User: How can a nanobody grip a surface that mixes greasy side chains with charged ones, when covering the first releases water but burying the second without a partner is costly? My target is a toxin from Bacteroidota.

Target sequence: MPKYDFLISIKAKEDLQRIWEYTFENWSENQADDYYLSIVNKIEQICDHPFSGIDCDFIRAGYRKAWIKSHVIFYRLASNHTIEIIRILHQKQDVNPDLFL

Starting nanobody: EVQLVESGGGLVQTGGSLRLSCTASGSISPFFFMGWYRQVPGTQYELVAGILRGNLKAYEDSVKGRFTISRDNAKNTLYLQMNSLKPEDTGMYYCAGEDPRSGETSWGQGTQVTVSS

Predicted complex (target, then binder):
Amino acid sequence: MPKYDFLISIKAKEDLQRIWEYTFENWSENQADDYYLSIVNKIEQICDHPFSGIDCDFIRAGYRKAWIKSHVIFYRLASNHTIEIIRILHQKQDVNPDLFL
Amino acid sequence: EVQLVESGGGLVQTGGSLRLSCTASGSISPFFFMGWYRQVPGTQYELVAGILRGNLKAYEDSVKGRFTISRDNAKNTLYLQMNSLKPEDTGMYYCAGEDPRSGETSWGQGTQVTVSS
């Protein structure tokens, strides 16, 4: 089976940048880089096992979620064996459909 | 301060291709994010494509599958390959680099892309 590729949405790019900035401001550049790379590694694991995430029908059909440390990665399977990363939100954040518009 | 200079814009027919380059006066490795923005006169800037540390790539929906962003840290250069161009892609294209440690964004002067019918 071919491995899935991935891309991130513009909102997920903003989520990642905020996570990095927060970690940098509260801890260190090394910890911000390490946390960021753990998220990237989780995304690559999702590409290896695209159906491993939990179905998120309550948000939108076809969306799935997976956890990494204190964050939740929301993603969907797009065409041509591609994973789209939709949002990366803190696990304690209240989640509603408007966050995915 | 790192200066960014864009090149590769021009006039092209619908369906044509262009390759934009953004060359930095110094190292681009400090930039967590680099991207291409575009503006049609009288509108706001929109992020067209971006690349984060670790080669995570983001694209605006209307360019997905047609545009490819890439970065060469050794040459301190960001690229945007634009294929299957449409008149809607017409605009001034700007390269930007964001360094979250300083909180500053470096912008280029822009390069014009015009896609004729």

Model: It has to match both kinds of chemistry. Every structure and outcome here comes from computation, with nothing measured at the bench. Numbering runs sequentially along each chain, without an antibody scheme, and mutations always refer to the binder.

At the start, the binder's CDR2 lies along the target's strand at F6 and I8 and reaches helical Y36 and V40. CDR1 and CDR3 meet the target's helical face around K13, Q17 and W20, with CDR3 extending to E29. This is our first working design.

User: In what direction, if any, would L52I+E98Q move predicted binding?

Model: Sharply downward. Binder L52 in CDR2 rests against target K13, while E98 in CDR3 forms a salt bridge with that lysine and a hydrogen bond with Q17. The candidate has no reliable pose. Glutamine removes a charge and isoleucine branches nearer the backbone, but their effects cannot be separated.

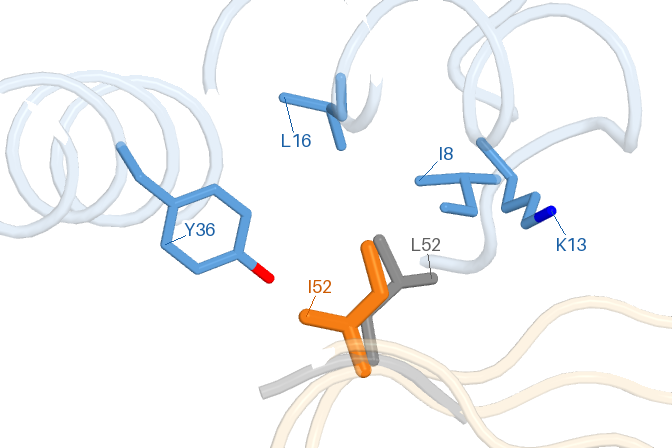
L52I laid onto the earlier pose near target I8, K13, L16 and Y36, with the old side chain gray, the new one orange and target residues blue. These views use one predicted model apiece and draw its polar contacts as dashes; the text counts only contacts that most of the models share.

User: Can the P100L candidate out-bind the working design?

Model: No, it is predicted to fall short. In CDR3, proline touches target W20 and E21, whereas leucine touches Q17 and W20. Binder L56 trades target V40 for I43, F32 leaves W20, and E98 loses its hydrogen bond to Q17. Those disturbances may outweigh what leucine adds.

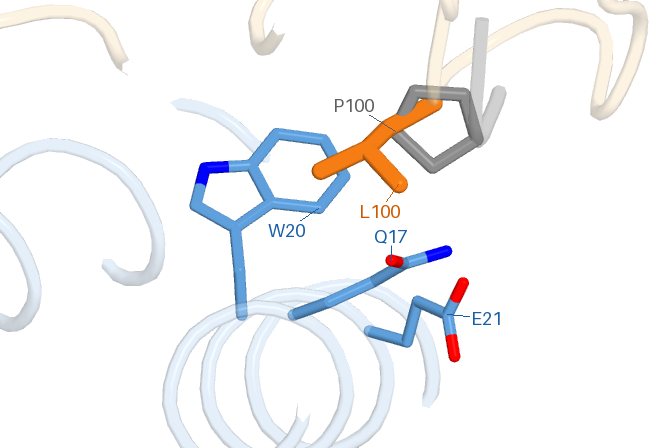
P100L beside target Q17, W20 and E21.

User: Would G54Y+A58I be preferred for engaging the target?

Model: Yes, it is predicted to bind better, and becomes the working design. Glycine only grazes target Y36, but tyrosine covers Y36, L37 and V40. Isoleucine keeps alanine's contact with target I8 and adds K13. Both CDR2 mutations plausibly bury more nonpolar surface, though neither can claim the gain alone.

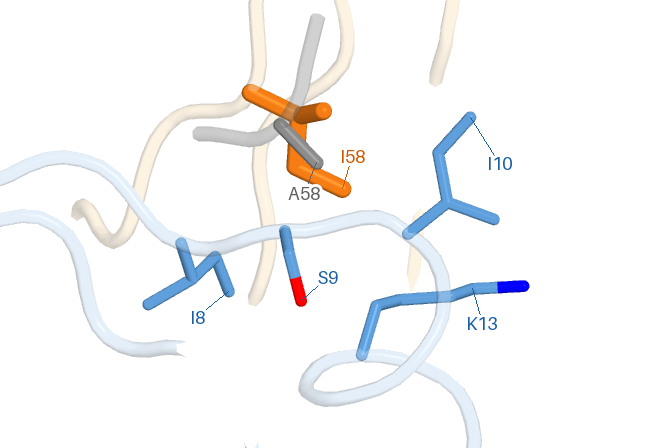
A58I beside target I8, S9, I10 and K13.

User: Which way would R101Q move binding?

Model: Far downward, by prediction. This CDR3 arginine lies against target F24 and pairs with E29. Glutamine keeps the F24 contact but loses the salt bridge, suggesting that the charge matters. A new contact between binder L52 and target L16 does not compensate.

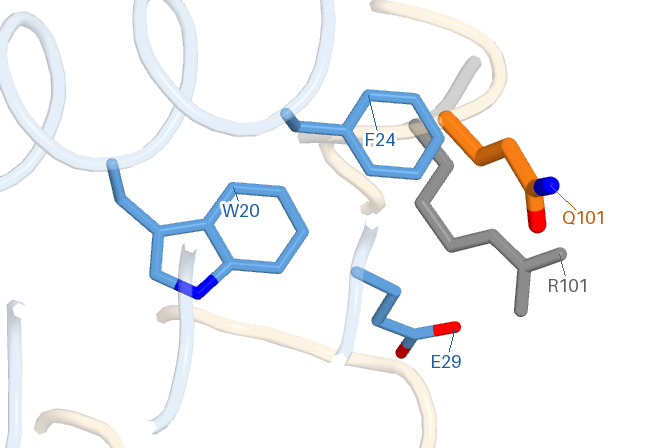
R101Q near target W20, F24 and E29.

User: Can G103R beat the working design?

Model: Yes, it is expected to bind better, and is carried forward. The CDR3 glycine has no steady partner, while arginine forms salt bridges with target E21 and E25. These glutamates sit a helical turn apart, which probably suits one long, positive side chain. Framework K64 also pairs with target E84.

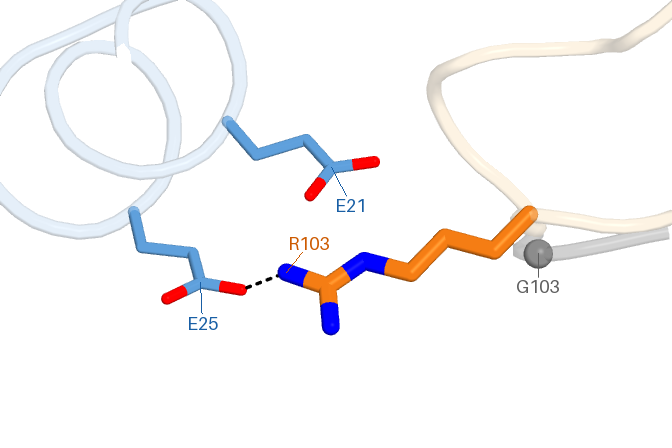
G103R beside target E21 and E25.

User: Would F33W+R53I be the preferred partner?

Model: No, the working design is predicted to bind far better. Tryptophan in CDR1 touches target K13, as phenylalanine does. Isoleucine in CDR2 keeps arginine's contact and backbone hydrogen bond with target Y36, but loses the D33 salt bridge. Binder K57 also loses its backbone hydrogen bond to target I8, so CDR2 may be displaced. Either mutation could be responsible.

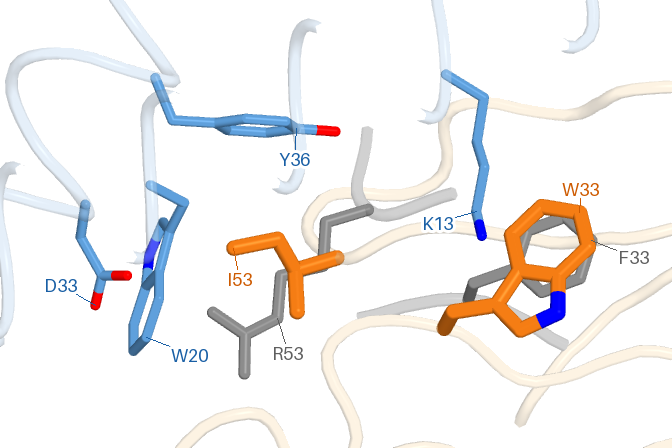
R53I and F33W near target K13, W20, D33 and Y36.

User: Where would F33L take binding?

Model: Downward, in the prediction. Both side chains touch target K13, so the contacts do not explain the loss. Phenylalanine may simply fit this space better.

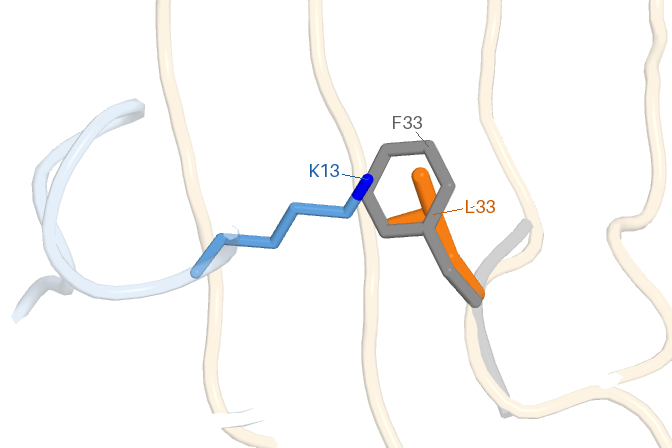
F33L beside target K13.

User: Can F33W+R101N outdo the working design?

Model: No, it is computed to fall far short. Binder F33 meets target K13 and R101 pairs with E29, but the candidate finds no dependable placement. Losing the positive charge fits the R101Q result, although the bulkier tryptophan may contribute.

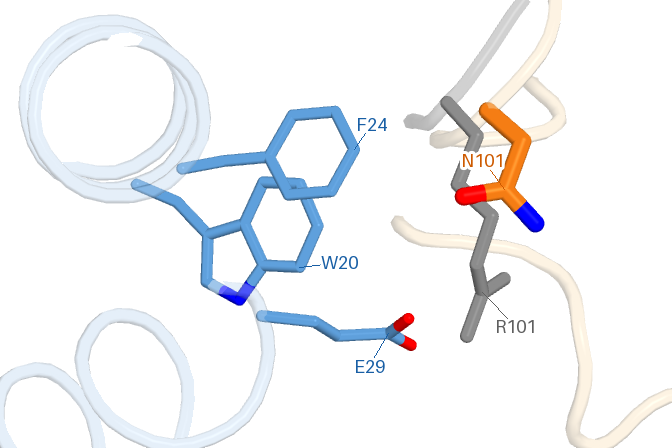
R101N laid onto the earlier pose near target W20, F24 and E29.

User: Would P100L be preferred on the present working design?

Model: Yes, here it is predicted to bind better, and it is kept. Proline now touches only target W20, and leucine adds Q17. Framework L47 gains target I10, while binder F32 again leaves W20. This time, proline's E21 contact and E98's hydrogen bond to Q17 are already absent, so leucine may have less to disrupt. The same mutation can change direction when its surroundings change.

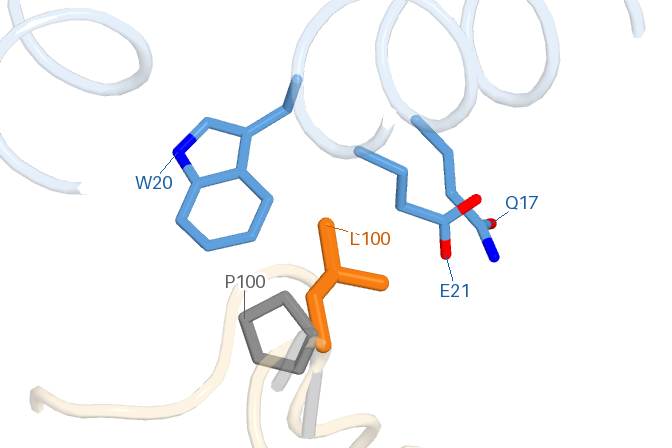
P100L with target Q17, W20 and E21.

User: In what direction, if any, would E104R move binding?

Model: In none; predicted binding stays about level, so E104 remains. Neither side chain at this CDR3 position contacts the target steadily. Added positive charge seems to need a partner within reach.

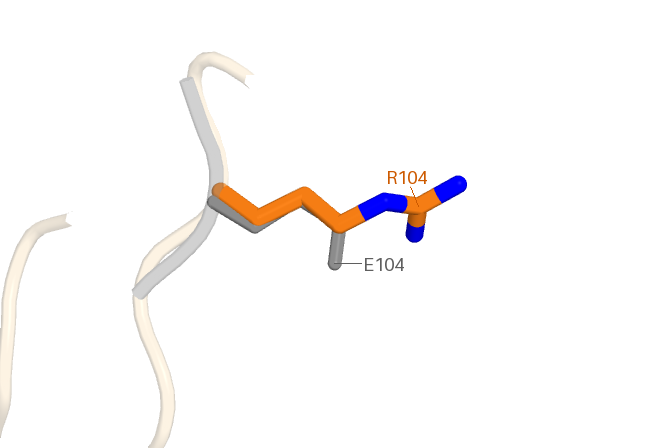
E104R, with no target residue close enough to draw.

User: Can E98Y bind more tightly than the working design?

Model: No, it is expected to bind less well. Tyrosine touches target Q17 and hydrogen-bonds to E21, but gives up the salt bridge with K13, and binder L100 loses Q17. The neutral contacts apparently cannot replace the charge pair.

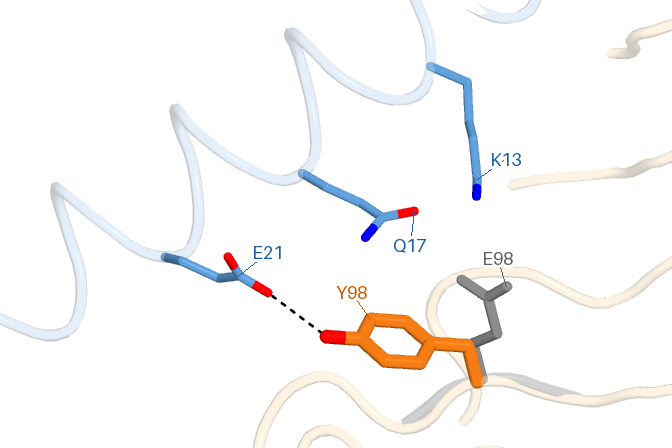
E98Y near target K13, Q17 and E21.

User: Would L56Q+Y59L be favored?

Model: No, the prediction strongly favors the working design. In CDR2, glutamine keeps leucine's contacts with target F6, I8 and V40 and adds a hydrogen bond to Y36, while position 59 still touches L7. However, binder R53 loses its hold on Y36. Burying a polar amide among greasy residues is probably costly, but Y59L could share the blame.

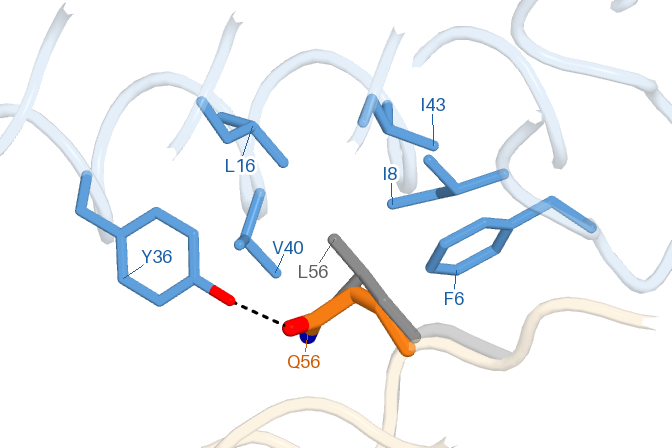
L56Q among target F6, I8, L16, Y36, V40 and I43.

User: How would F32Y shift binding?

Model: Downward, as modelled. The CDR1 phenylalanine nestles against target L16, Q17 and Y36, whereas tyrosine makes no lasting contact. There may be no room or partner for its hydroxyl.

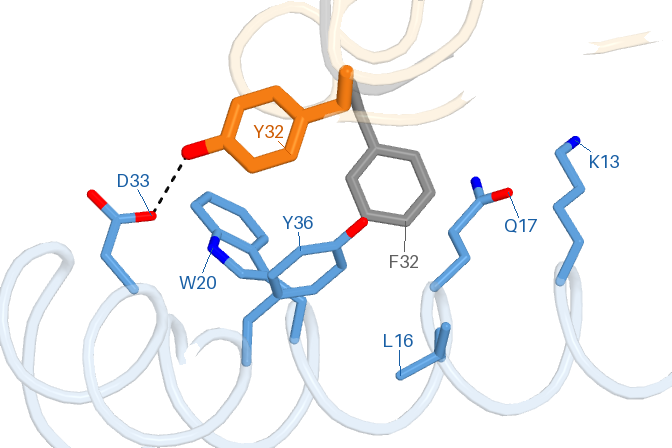
F32Y near target L16, Q17, W20 and Y36.

User: Can R53P+L56V out-bind the working design?

Model: Yes, by prediction it can, and both mutations are carried forward. Proline gives up the salt bridge with target D33 but keeps the Y36 contact and backbone hydrogen bond. Valine retains target F6, I8 and V40. Binder F32 trades L16 for W20, L52 trades I8 for Y36, and L47 leaves I10. Proline may stiffen CDR2 and valine may fit more neatly, but neither is isolated. The D33 bridge appears dispensable in this setting.

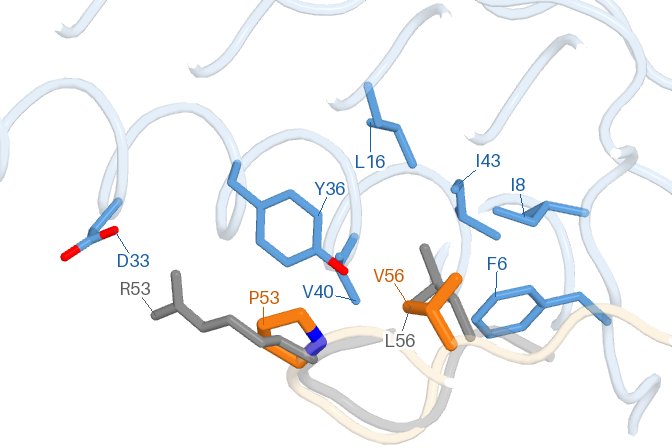
L56V and R53P near target F6, I8, D33, Y36 and V40.

User: Would I58W be preferred?

Model: No, neither is predicted to bind better, so I58 stays. Isoleucine touches target I8 and K13, while tryptophan spreads across I8, S9 and I10. Binder R101 gains target F24, but E98 loses its bridge to K13, so gains and losses may cancel.

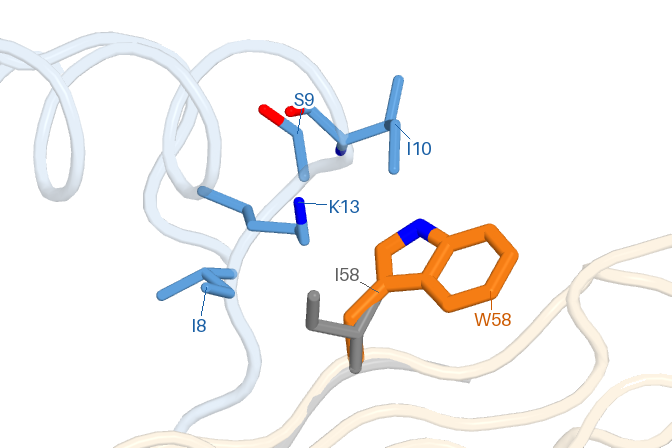
I58W beside target I8, S9, I10 and K13.

User: Which way would L52I+P53L push binding?

Model: Steeply downward, in the prediction. Binder L52 touches target K13 and Y36, and P53 holds Y36, but the candidate yields no trustworthy pose. Both candidates containing L52I behave this way, which makes it suspect, though each carries another mutation.

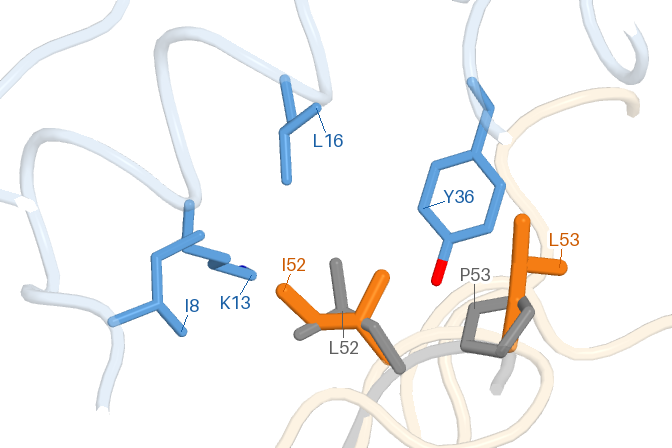
L52I and P53L near target I8, K13, L16 and Y36.

User: Can Y54I surpass the working design?

Model: No, it is predicted to fall far behind. Tyrosine lies against target Y36 and L37, and isoleucine touches both plus V40. The contacts alone do not account for this. A broad aromatic ring may cover these helical residues better than a branched chain.

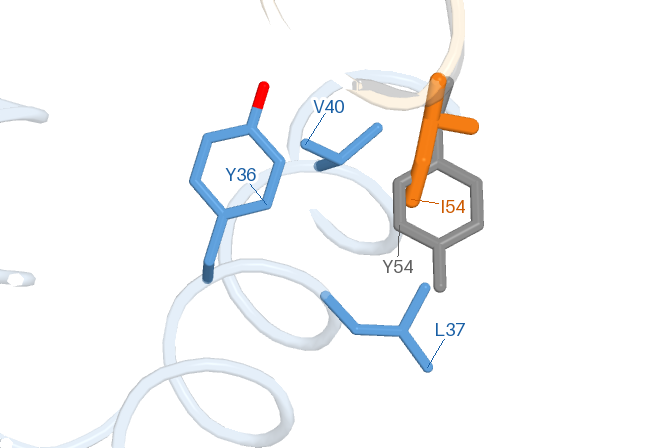
Y54I beside target Y36, L37 and V40.

User: Would F32I make a better partner?

Model: No, the working design is expected to bind better. Phenylalanine touches target Q17, W20 and Y36, and isoleucine holds none of them steadily. Binder L52 also loses Y36, and framework D61 approaches the like-charged target E84. Together with F32Y, this suggests that the site suits an unsubstituted aromatic ring.

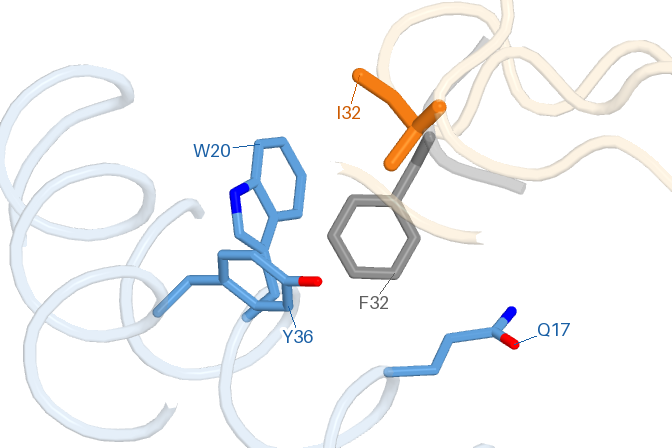
F32I near target Q17, W20 and Y36.

User: In what direction would E98L+R101V move binding?

Model: Predicted binding goes down. The salt bridges to target K13 and E29 both vanish, and the binder adopts a different pose, with leucine just brushing target D33 and valine lacking a steady partner. The charge pairs may help orient CDR3, though their separate shares are unknown here.

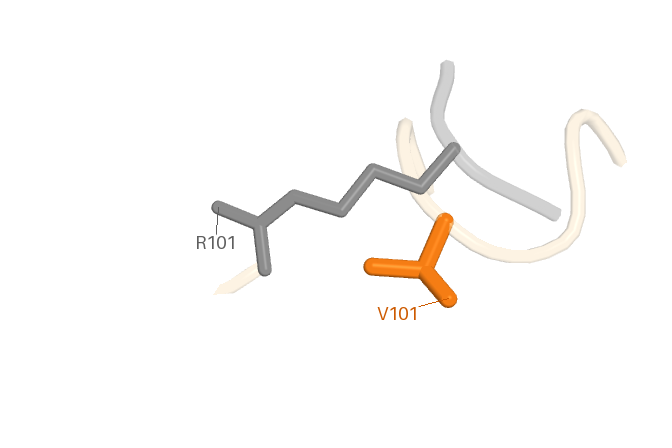
R101V with the old binder laid onto the new pose, and no target residue close enough to draw.

User: Which design comes out best overall?

Model: The one carrying R53P+G54Y+L56V+A58I+P100L+G103R. It is predicted to bind far better than the starting nanobody, and its modelled interface is confident.

Final sequence: EVQLVESGGGLVQTGGSLRLSCTASGSISPFFFMGWYRQVPGTQYELVAGILPYNVKIYEDSVKGRFTISRDNAKNTLYLQMNSLKPEDTGMYYCAGEDLRSRETSWGQGTQVTVSS

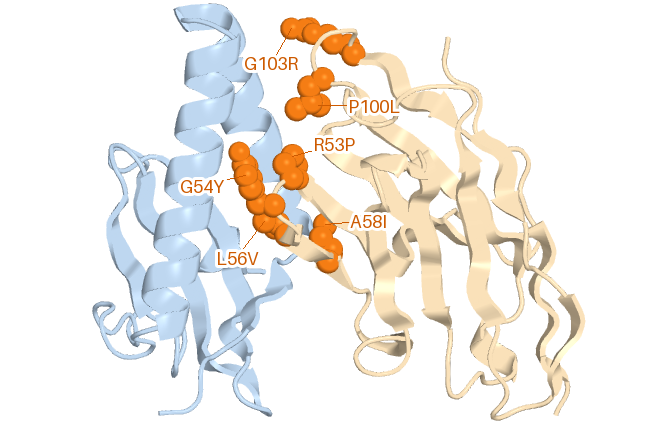
The whole final complex, with the target pale blue, the binder pale orange and side chains that differ from the start as orange spheres.

User: So what does this target want from a binder?

Model: The predictions favor a closely fitted nonpolar core bordered by matched charges. In CDR2, that means aromatic Y54 over target Y36 and L37, compact V56 against F6, I8 and V40, and L52 and I58 beside K13. Binder P53 and K57 supply backbone hydrogen bonds to target Y36 and I8. In CDR1, phenylalanine is favored at both 32, against target Q17, W20 and Y36, and 33, against K13.

In CDR3, the predictions favor acidic E98 facing target K13, and basic R101 and R103 facing E29 and E25. Leucine at 100 helps against target Q17 and W20, but only in the later background.

They argue against removing the charges at binder 98 or 101, replacing the ring at 54 with a branched chain, or altering F32 and F33. Isoleucine at 52 and glutamine at 56 are doubtful, though seen only in combinations. More bulk at 58 or an unpartnered positive charge at 104 brings no predicted gain.